Nanobody variants against a HIT domain-containing protein

An arginine projected from the start of a helix in the target, a HIT domain-containing protein from Actinomycetes. Beyond this positive charge the helix presented a largely hydrophobic face, and nearby ran a polar loop. Together they formed the site against which a series of nanobody variants was ranked. All structures and binding outcomes described here came from computation, and none was measured.

Target sequence: MREDASLNSVQRENDTCYVRLDNYPAAEGHVEVVPKRHVVSFFELTPREVLDAYALLVESQAELNSTHQPDGYTIGVNEGRAAGRTIDHLHIHLVPRHDGDVADPRGGIRQVLPGPSPDEWAG

Starting nanobody sequence: EVQLVESGGGLVQPGRSLTLSCAASGFTLSSYITGWYRQAPGKQRELVAAIFRSVSIEADSVKGRFTISRDNAKNSIYLQMNSLRPEDTALYYCAADLVSRPGLTYWGQGTQVTVSS

Folding the sequences together gives this model.
């Protein structure tokens, strides 16, 4: 393993993808699944890359269940600049969540945009 | 000892079906990304189908005609090959990849499928 910061954060890998610690974690244990091929878009993954990425998400989730005992996960991709992509290389985020880590977690991904309160659509 | 043993290959006429089998010993297949690859003479080996957990994929060239499945009790995977074409003629290999260790792939010896009149 090389000593530069990006390579030192690699947790695991398979043939086409690897898992790394997020450099600016949203929560303790936040990791990213990253294809080894230079690919920017989630929708440009090959079928093998999709399977490999899913396998790494499964293994990472099992490890995080053991080490952090989260109550849930937020999984996502910032696809395109409008959705917040800052690096032109695909990252699939896996963020462990615990009850109480935010005051109102309802809606999840909806909160990335201004919109109706959860009280209006969740009841 | 880790082994993958393929069977079920043979000579068949176009439009017919074959089922390939791959039995694993020395490890539990369900813990691996497992699948089928093929190599025709003078061509690179290519992925045909793969499976992990409940998710499977097939190459575009065989989609709708080939189906991968796994039987955990028999520690085996299968490739159901329908509507065979001469282009499917190849040596078919079973393979198992460790999910989190790159470059460590267990390969079988291969089983020949020949589709010819």
């Amino acid at each position: 393993m090389r000593e530069d910061a990006s390579l030192n954060s690699v947790q695991r890998e398979n043939d086409t993808c690897y898992v790394r610690l997020d450099n600016y974690p949203a929560a303790e244990g936040h990791v990213e699944v990253v294809p080894k091929r230079h690919v920017v878009s989630f929708f440009e993954l090959t079928p093998r890359e999709v399977l490999d990425a899913y396998a790494l998400l499964v293994e990472s989730q099992a490890e995080l269940n053991s080490t952090h005992q989260p109550d849930g996960y937020t999984i996502g991709v910032n696809e395109g600049r409008a959705a917040g992509r800052t690096i032109d290389h695909l990252h699939i985020h896996l963020v462990p969540r615990h009850d109480g880590d935010v005051a109102d977690p309802r809606g999840g991904i909806r909160q990335v945009l201004p919109g109706p309160s959860p009280d209006e659509w969740a009841g | 000892e880790v082994q993958l043993v393929e069977s079920g290959g043979g000579l068949v006429q176009p439009g017919r079906s074959l089922t390939l089998s791959c039995a694993a010993s020395g490890f539990t297949l369900s813990s691996y990304i497992t699948g089928w690859y093929r190599q025709a003479p003078g061509k690179q080996r290519e992925l045909v189908a793969a499976i992990f957990r409940s998710v499977s994929i097939e190459a575009d060239s065989v989609k709708g005609r080939f189906t991968i499945s796994r039987d955990n009790a028999k520690n085996s995977i299968y490739l159901q090959m329908n509507s065979l074409r001469p282009e499917d003629t190849a040596l078919y290999y079973c393979a198992a990849d460790l999910v989190s260790r790159p470059g460590l792939t267990y390969w079988g010896q291969g089983t020949q499928v020949t589709v010819s009149s």

Residues were numbered sequentially along each chain, without an antibody numbering scheme. In the starting model the target's arginine, Arg48, met the binder's framework residues Tyr37 and Leu47 and its CDR3 residue Asp97. The binder covered the helix face with Ile33 of CDR1 and Phe52, Val55 and Ile57 of CDR2. Every mutation was made in the binder, and each variant was built on and compared with the incumbent, the best design up to that point.

The first variant, Asp97Arg/Val99Phe in CDR3, left predicted affinity about the same. Asp97 had formed a salt bridge with target Arg48. Arg97 paired with target Asp15 instead and lay against Asn14, but also came near the positive charge of target Lys36. Phe99 rested on target Glu59, as the valine had. Gains and losses may have cancelled, although the effects of the two mutations could not be separated.

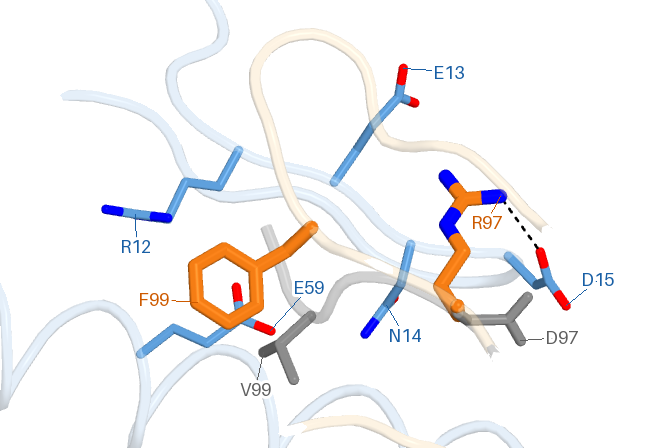
Asp97Arg/Val99Phe near target Arg12 to Asp15 and Glu59, with the old binder laid onto the new pose, old side chains in gray, new ones in orange and target residues in blue. Dashes in these pictures mark polar contacts in a single prediction; a bond that most other predictions lack is treated as absent in the text.

Arg53Asn, in CDR2, was predicted to bind more weakly. The arginine had only grazed target Tyr54 and Val58, yet the variant could not be placed reliably on the target. Such light contacts did not readily explain the loss.

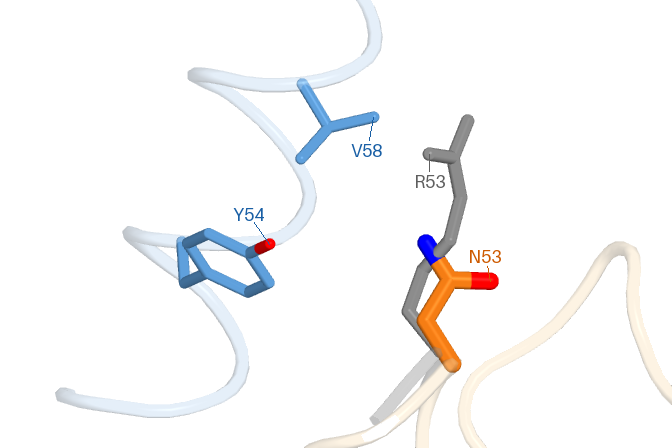
Arg53Asn laid onto the earlier design's pose, beside target Tyr54 and Val58.

With Arg53Ile/Asp97Ser, predicted affinity fell. The pair replaced both the arginine beside target Tyr54 and Val58 and the carboxylate that had paired with target Arg48. Serine cannot form a salt bridge, which may have mattered, but the modelled pose was uncertain and neither mutation was tested alone.

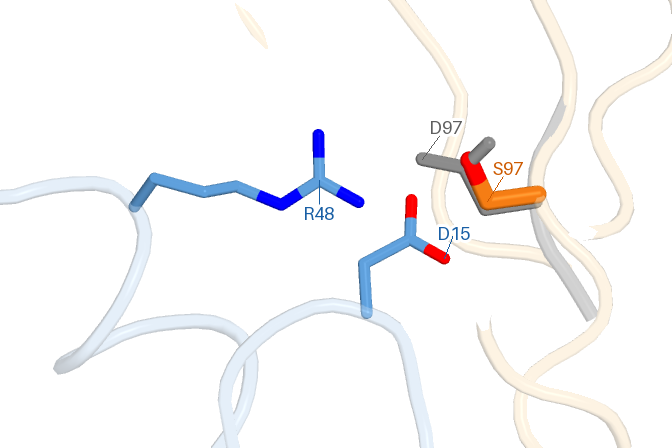
Asp97Ser laid onto the earlier design's pose, with target Asp15 and Arg48.

Ala50Val, in CDR2, was computed to be roughly neutral. The alanine had brushed target Leu51, and the valine brushed both Leu51 and Arg48. There seemed to be room for two more methyl groups, though they made no firm contact.

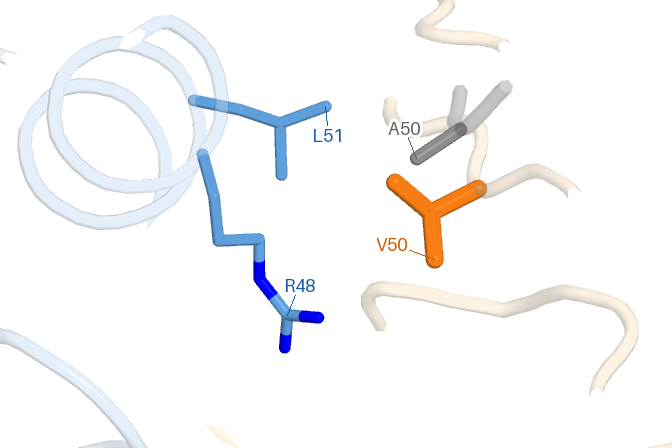
Ala50Val next to target Arg48 and Leu51.

Val55Leu, also in CDR2, was predicted to bind more tightly and replaced the starting design as the incumbent. The valine had rested against target Leu51 and Tyr54, whereas the leucine in this model rested against Leu51 alone. The longer side chain may have fitted the hydrophobic face better, but the contacts themselves did not account for the gain.

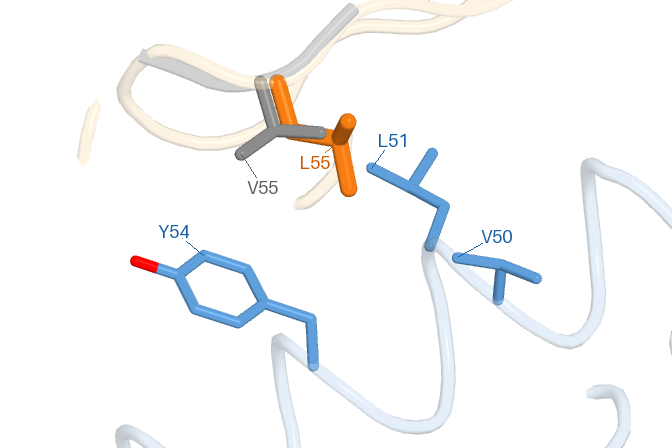
Val55Leu with target Val50, Leu51 and Tyr54.

Leu55Ile/Ile57Arg, in the same loop, was computed to be strongly unfavorable. Leu55 had touched target Leu51, and Ile57 had covered target Pro47, Arg48 and Leu51. No dependable pose emerged for the variant. Putting a positive charge on a nonpolar patch beside Arg48 was a plausible cause, although the altered branching at position 55 could also have contributed.

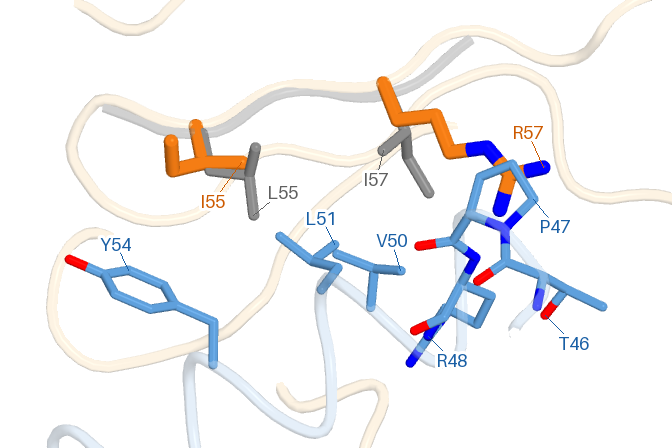
Leu55Ile/Ile57Arg laid onto the earlier design's pose, near target Pro47, Arg48, Leu51 and Tyr54.

Leu98Tyr, in CDR3, made little difference to predicted affinity. Neither side chain kept a consistent contact with the target, so the aromatic ring and its hydroxyl apparently had nothing to engage.

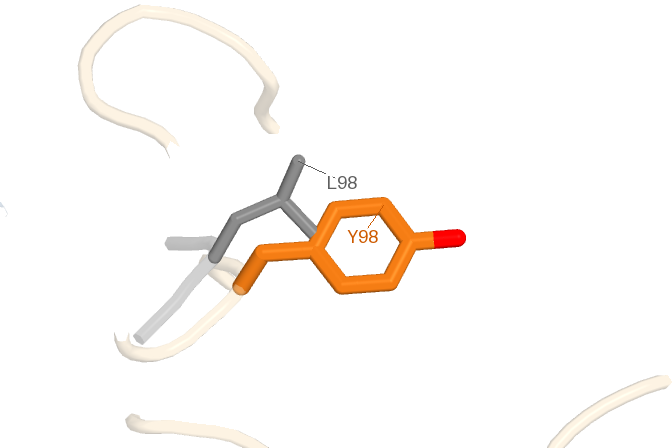
Leu98Tyr, with no target residue close enough to be drawn.

Asp97Glu raised predicted affinity and was carried forward with Leu55. Both acids formed the salt bridge with target Arg48, and both lay near the like charge of target Asp15. The differences appeared further along CDR3, where Val99 gained a backbone hydrogen bond to target Asn14 and Pro102 settled against that same residue. The extra methylene of glutamate may have let the loop shift while keeping its ion pair.

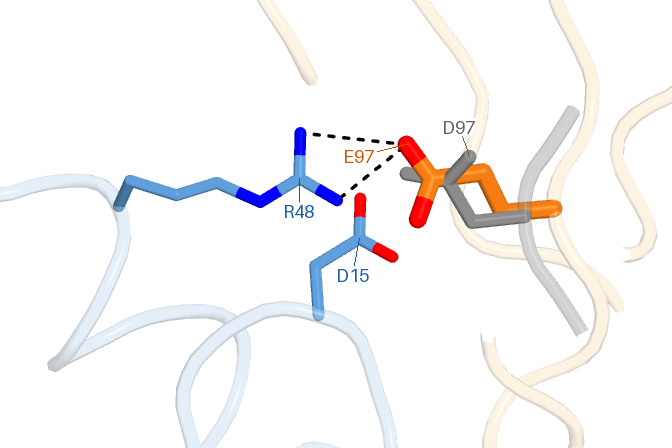
Asp97Glu with target Asp15 and Arg48.

Arg101Lys, in CDR3, was predicted to bind about as tightly as the incumbent. Before and after the mutation, this position's backbone formed a hydrogen bond with the backbone of target Glu13. Exchanging one basic side chain for another would not be expected to disturb such a bond.

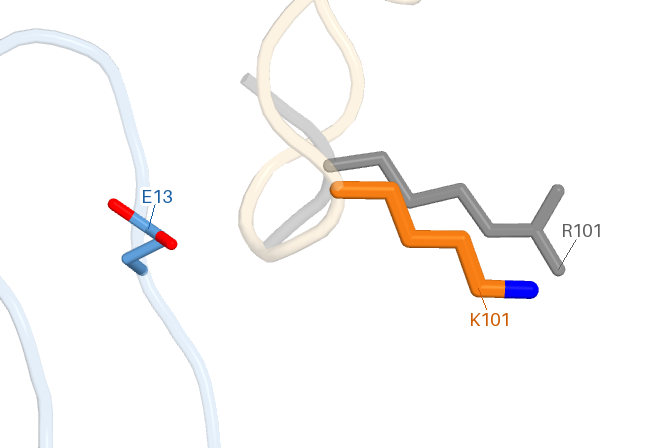
Arg101Lys beside target Glu13.

Glu97Lys was predicted to bind more weakly. Reversing the charge swapped the roles of two target residues: Asp15 became the salt bridge partner, and Arg48 became the neighboring like charge. The pairing with Arg48 therefore seemed the more valuable one here. Arg97 had paired with Asp15 at no net cost, but it had come with a second mutation and was compared with the aspartate.

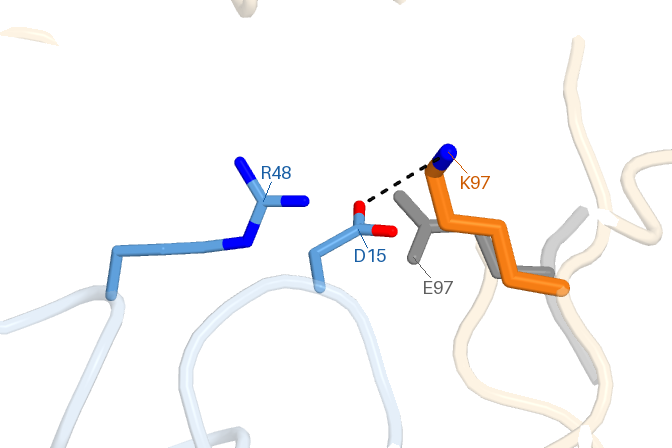
Glu97Lys with target Asp15 and Arg48.

Phe52Leu, in CDR2, lowered predicted affinity. The ring had spanned target Leu51, Tyr54, Ala55 and Val58, while the leucine reached only Tyr54 and Ala55. In CDR3, Val99 also lost its contact with target Leu56, and Ser100 its contact with target Arg12. Leucine was probably too small to cover these successive turns of the helix.

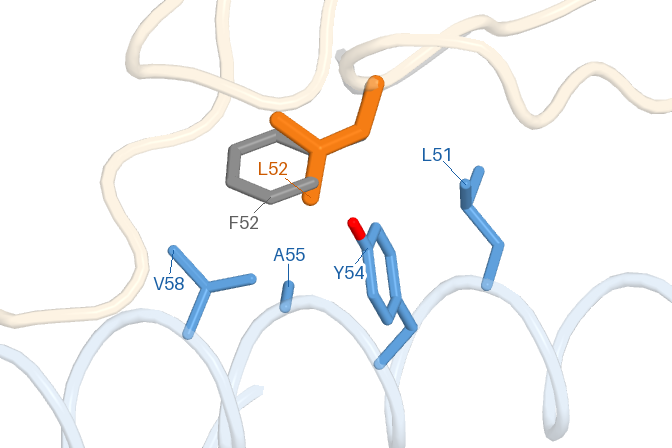
Phe52Leu against target Leu51, Tyr54, Ala55 and Val58.

For Ala50Asp/Arg53Ser, predicted affinity fell sharply. In the incumbent, Ala50 lay just within reach of target Leu51, and Arg53 now leaned on target Tyr54 and Val58. The variant's placement was too uncertain to assign contacts. A carboxylate beside a leucine and the loss of a long packing side chain could each have been costly.

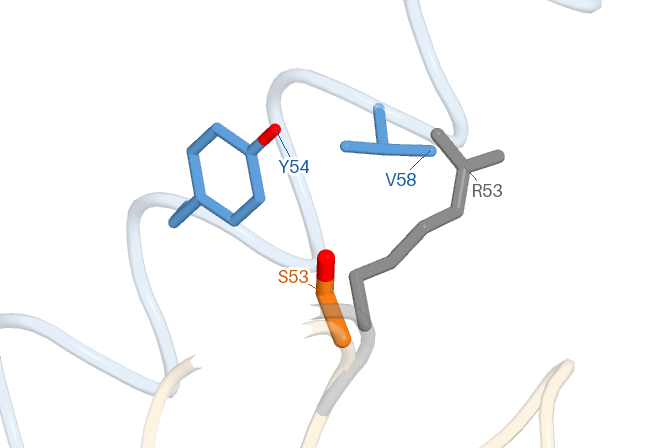
Arg53Ser near target Tyr54 and Val58.

Arg101His was computed to be about neutral. Histidine kept the main-chain hydrogen bond with target Glu13, as lysine had. The similar behavior of three different residues suggested that this position contributed mainly through its backbone.

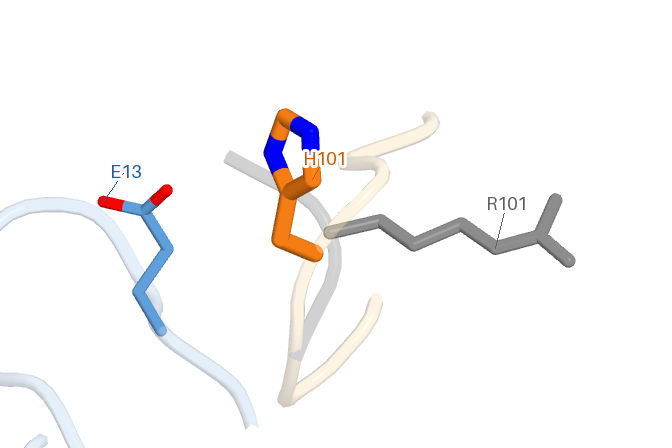
Arg101His beside target Glu13.

Arg53Asp was computed to be unfavorable. The arginine had lain against target Tyr54 and Val58, and the aspartate retained only Tyr54. Arginine offers a long aliphatic stem and a flat guanidinium group for packing, which a short, strongly hydrated acid probably could not replace.

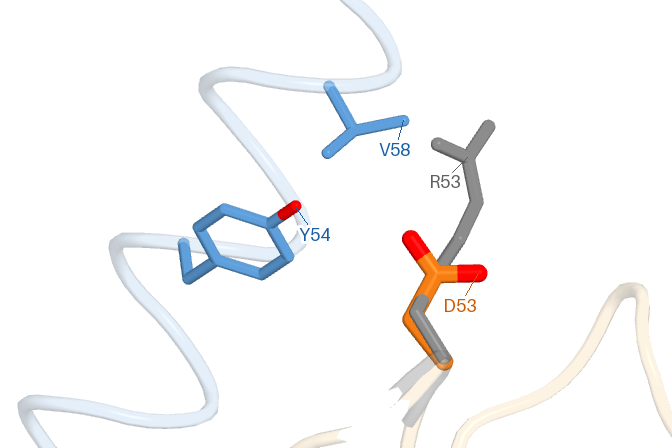
Arg53Asp with target Tyr54 and Val58.

Leu98His/Pro102Ala, in CDR3, was predicted to bind much more tightly and became the incumbent. Where Leu98 had made no lasting contact, His98 lightly touched target Asn14 and Glu59. Ala102 kept the proline's packing against target Glu13 and Asn14 and added a hydrogen bond between its own backbone and that of Glu13. Binder Glu97 also no longer sat close to target Asp15. Alanine has the backbone NH that proline lacks and allows more flexibility, which may have helped the two loops pair. Because the mutations came together, neither could be given sole credit.

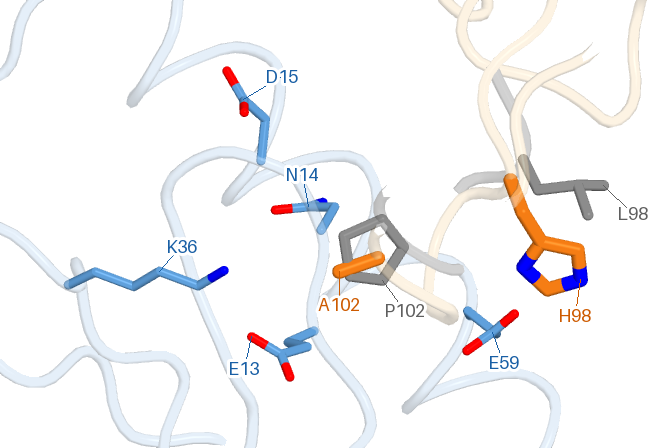
Leu98His/Pro102Ala with target Glu13, Asn14, Asp15, Lys36 and Glu59.

Arg53Pro was predicted to bind far more weakly. The arginine's packing against target Tyr54 dwindled to a glancing touch. Binder Leu55 also lost contact with target Val50, and binder Ala102 with target Asn14. These wider losses suggested that proline's constrained backbone had altered CDR2 and the seating of the nanobody.

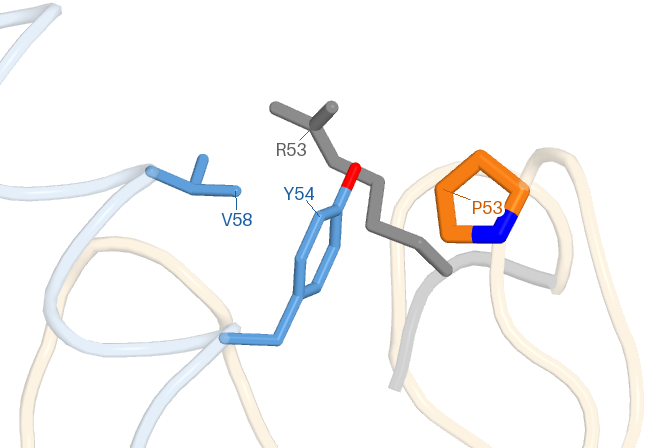
Arg53Pro near target Tyr54 and Val58.

With Ile57Leu/Glu97Asp, predicted affinity fell. Leu57 covered target Pro47, Arg48 and Leu51 as the isoleucine had, and Asp97 kept the salt bridge with Arg48. Elsewhere, binder Arg53 gained a contact with target Val58, while binder Val99 lost one with target Leu56. The result agreed with the earlier preference for glutamate at position 97 and left the effect of Leu57 unresolved.

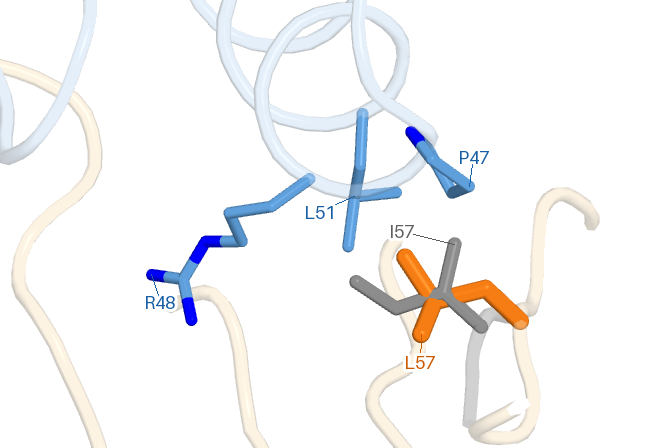
Ile57Leu against target Pro47, Arg48 and Leu51.

Phe52Tyr left predicted affinity essentially unchanged, and the incumbent stayed. Tyrosine covered target Leu51, Tyr54, Ala55 and Val58 just as phenylalanine had, and binder Arg53 picked up a contact with Val58. The aromatic ring appeared to be what mattered, with the hydroxyl merely tolerated.

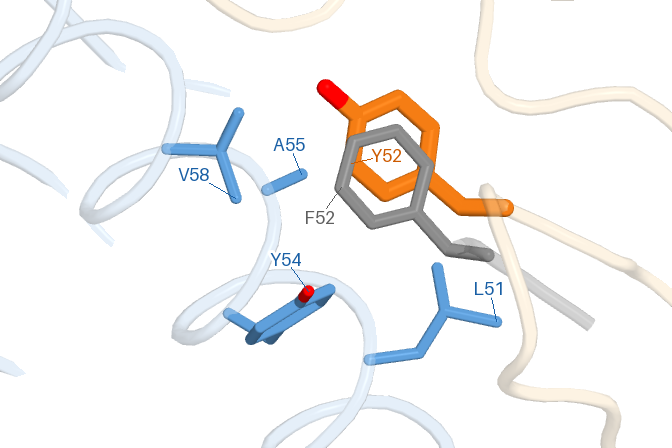
Phe52Tyr against target Leu51, Tyr54, Ala55 and Val58.

The best design of the series carried Val55Leu/Asp97Glu/Leu98His/Pro102Ala. It was predicted to bind much more tightly than the starting nanobody, and its interface was modelled with confidence.

Final nanobody sequence: EVQLVESGGGLVQPGRSLTLSCAASGFTLSSYITGWYRQAPGKQRELVAAIFRSLSIEADSVKGRFTISRDNAKNSIYLQMNSLRPEDTALYYCAAEHVSRAGLTYWGQGTQVTVSS

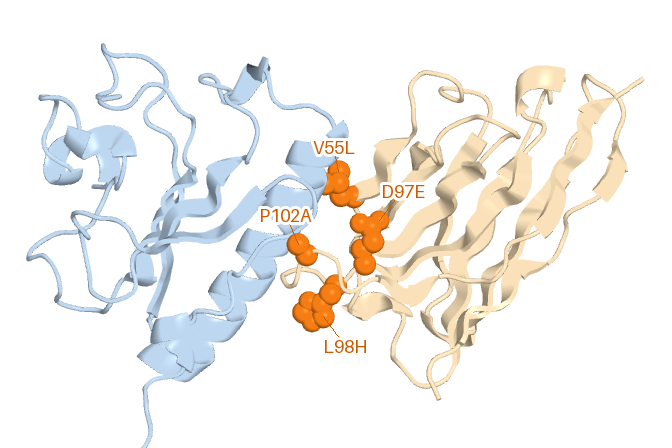
The whole final complex, with the target in pale blue, the binder in pale orange and the side chains that differ from the start as orange spheres.

On the target's helix, the predictions favored a broad hydrophobic cover centered on Leu51. The binder supplied it with an aromatic ring at position 52, leucine at 55 and isoleucines at 33 and 57, with Arg53 lying against target Tyr54. Target Arg48 was best met by glutamate at binder position 97, alongside a hydrogen bond from binder Tyr37. Along the target's loop, the predictions favored a CDR3 whose residues 99 to 102 made backbone hydrogen bonds to Glu13 and Asn14, with His98 and Ala102 preferred as a pair and some freedom of side chain at 101. Binder Val99 and Ser100 also tied this stretch to the helix around target Glu59.

The predictions argued against shrinking the binder's ring at position 52 to leucine, placing lysine at 97, and replacing Arg53, especially with proline. Charged residues at binder positions 50 and 57, beside target Leu51, also seemed best avoided, although that evidence came only from paired mutations.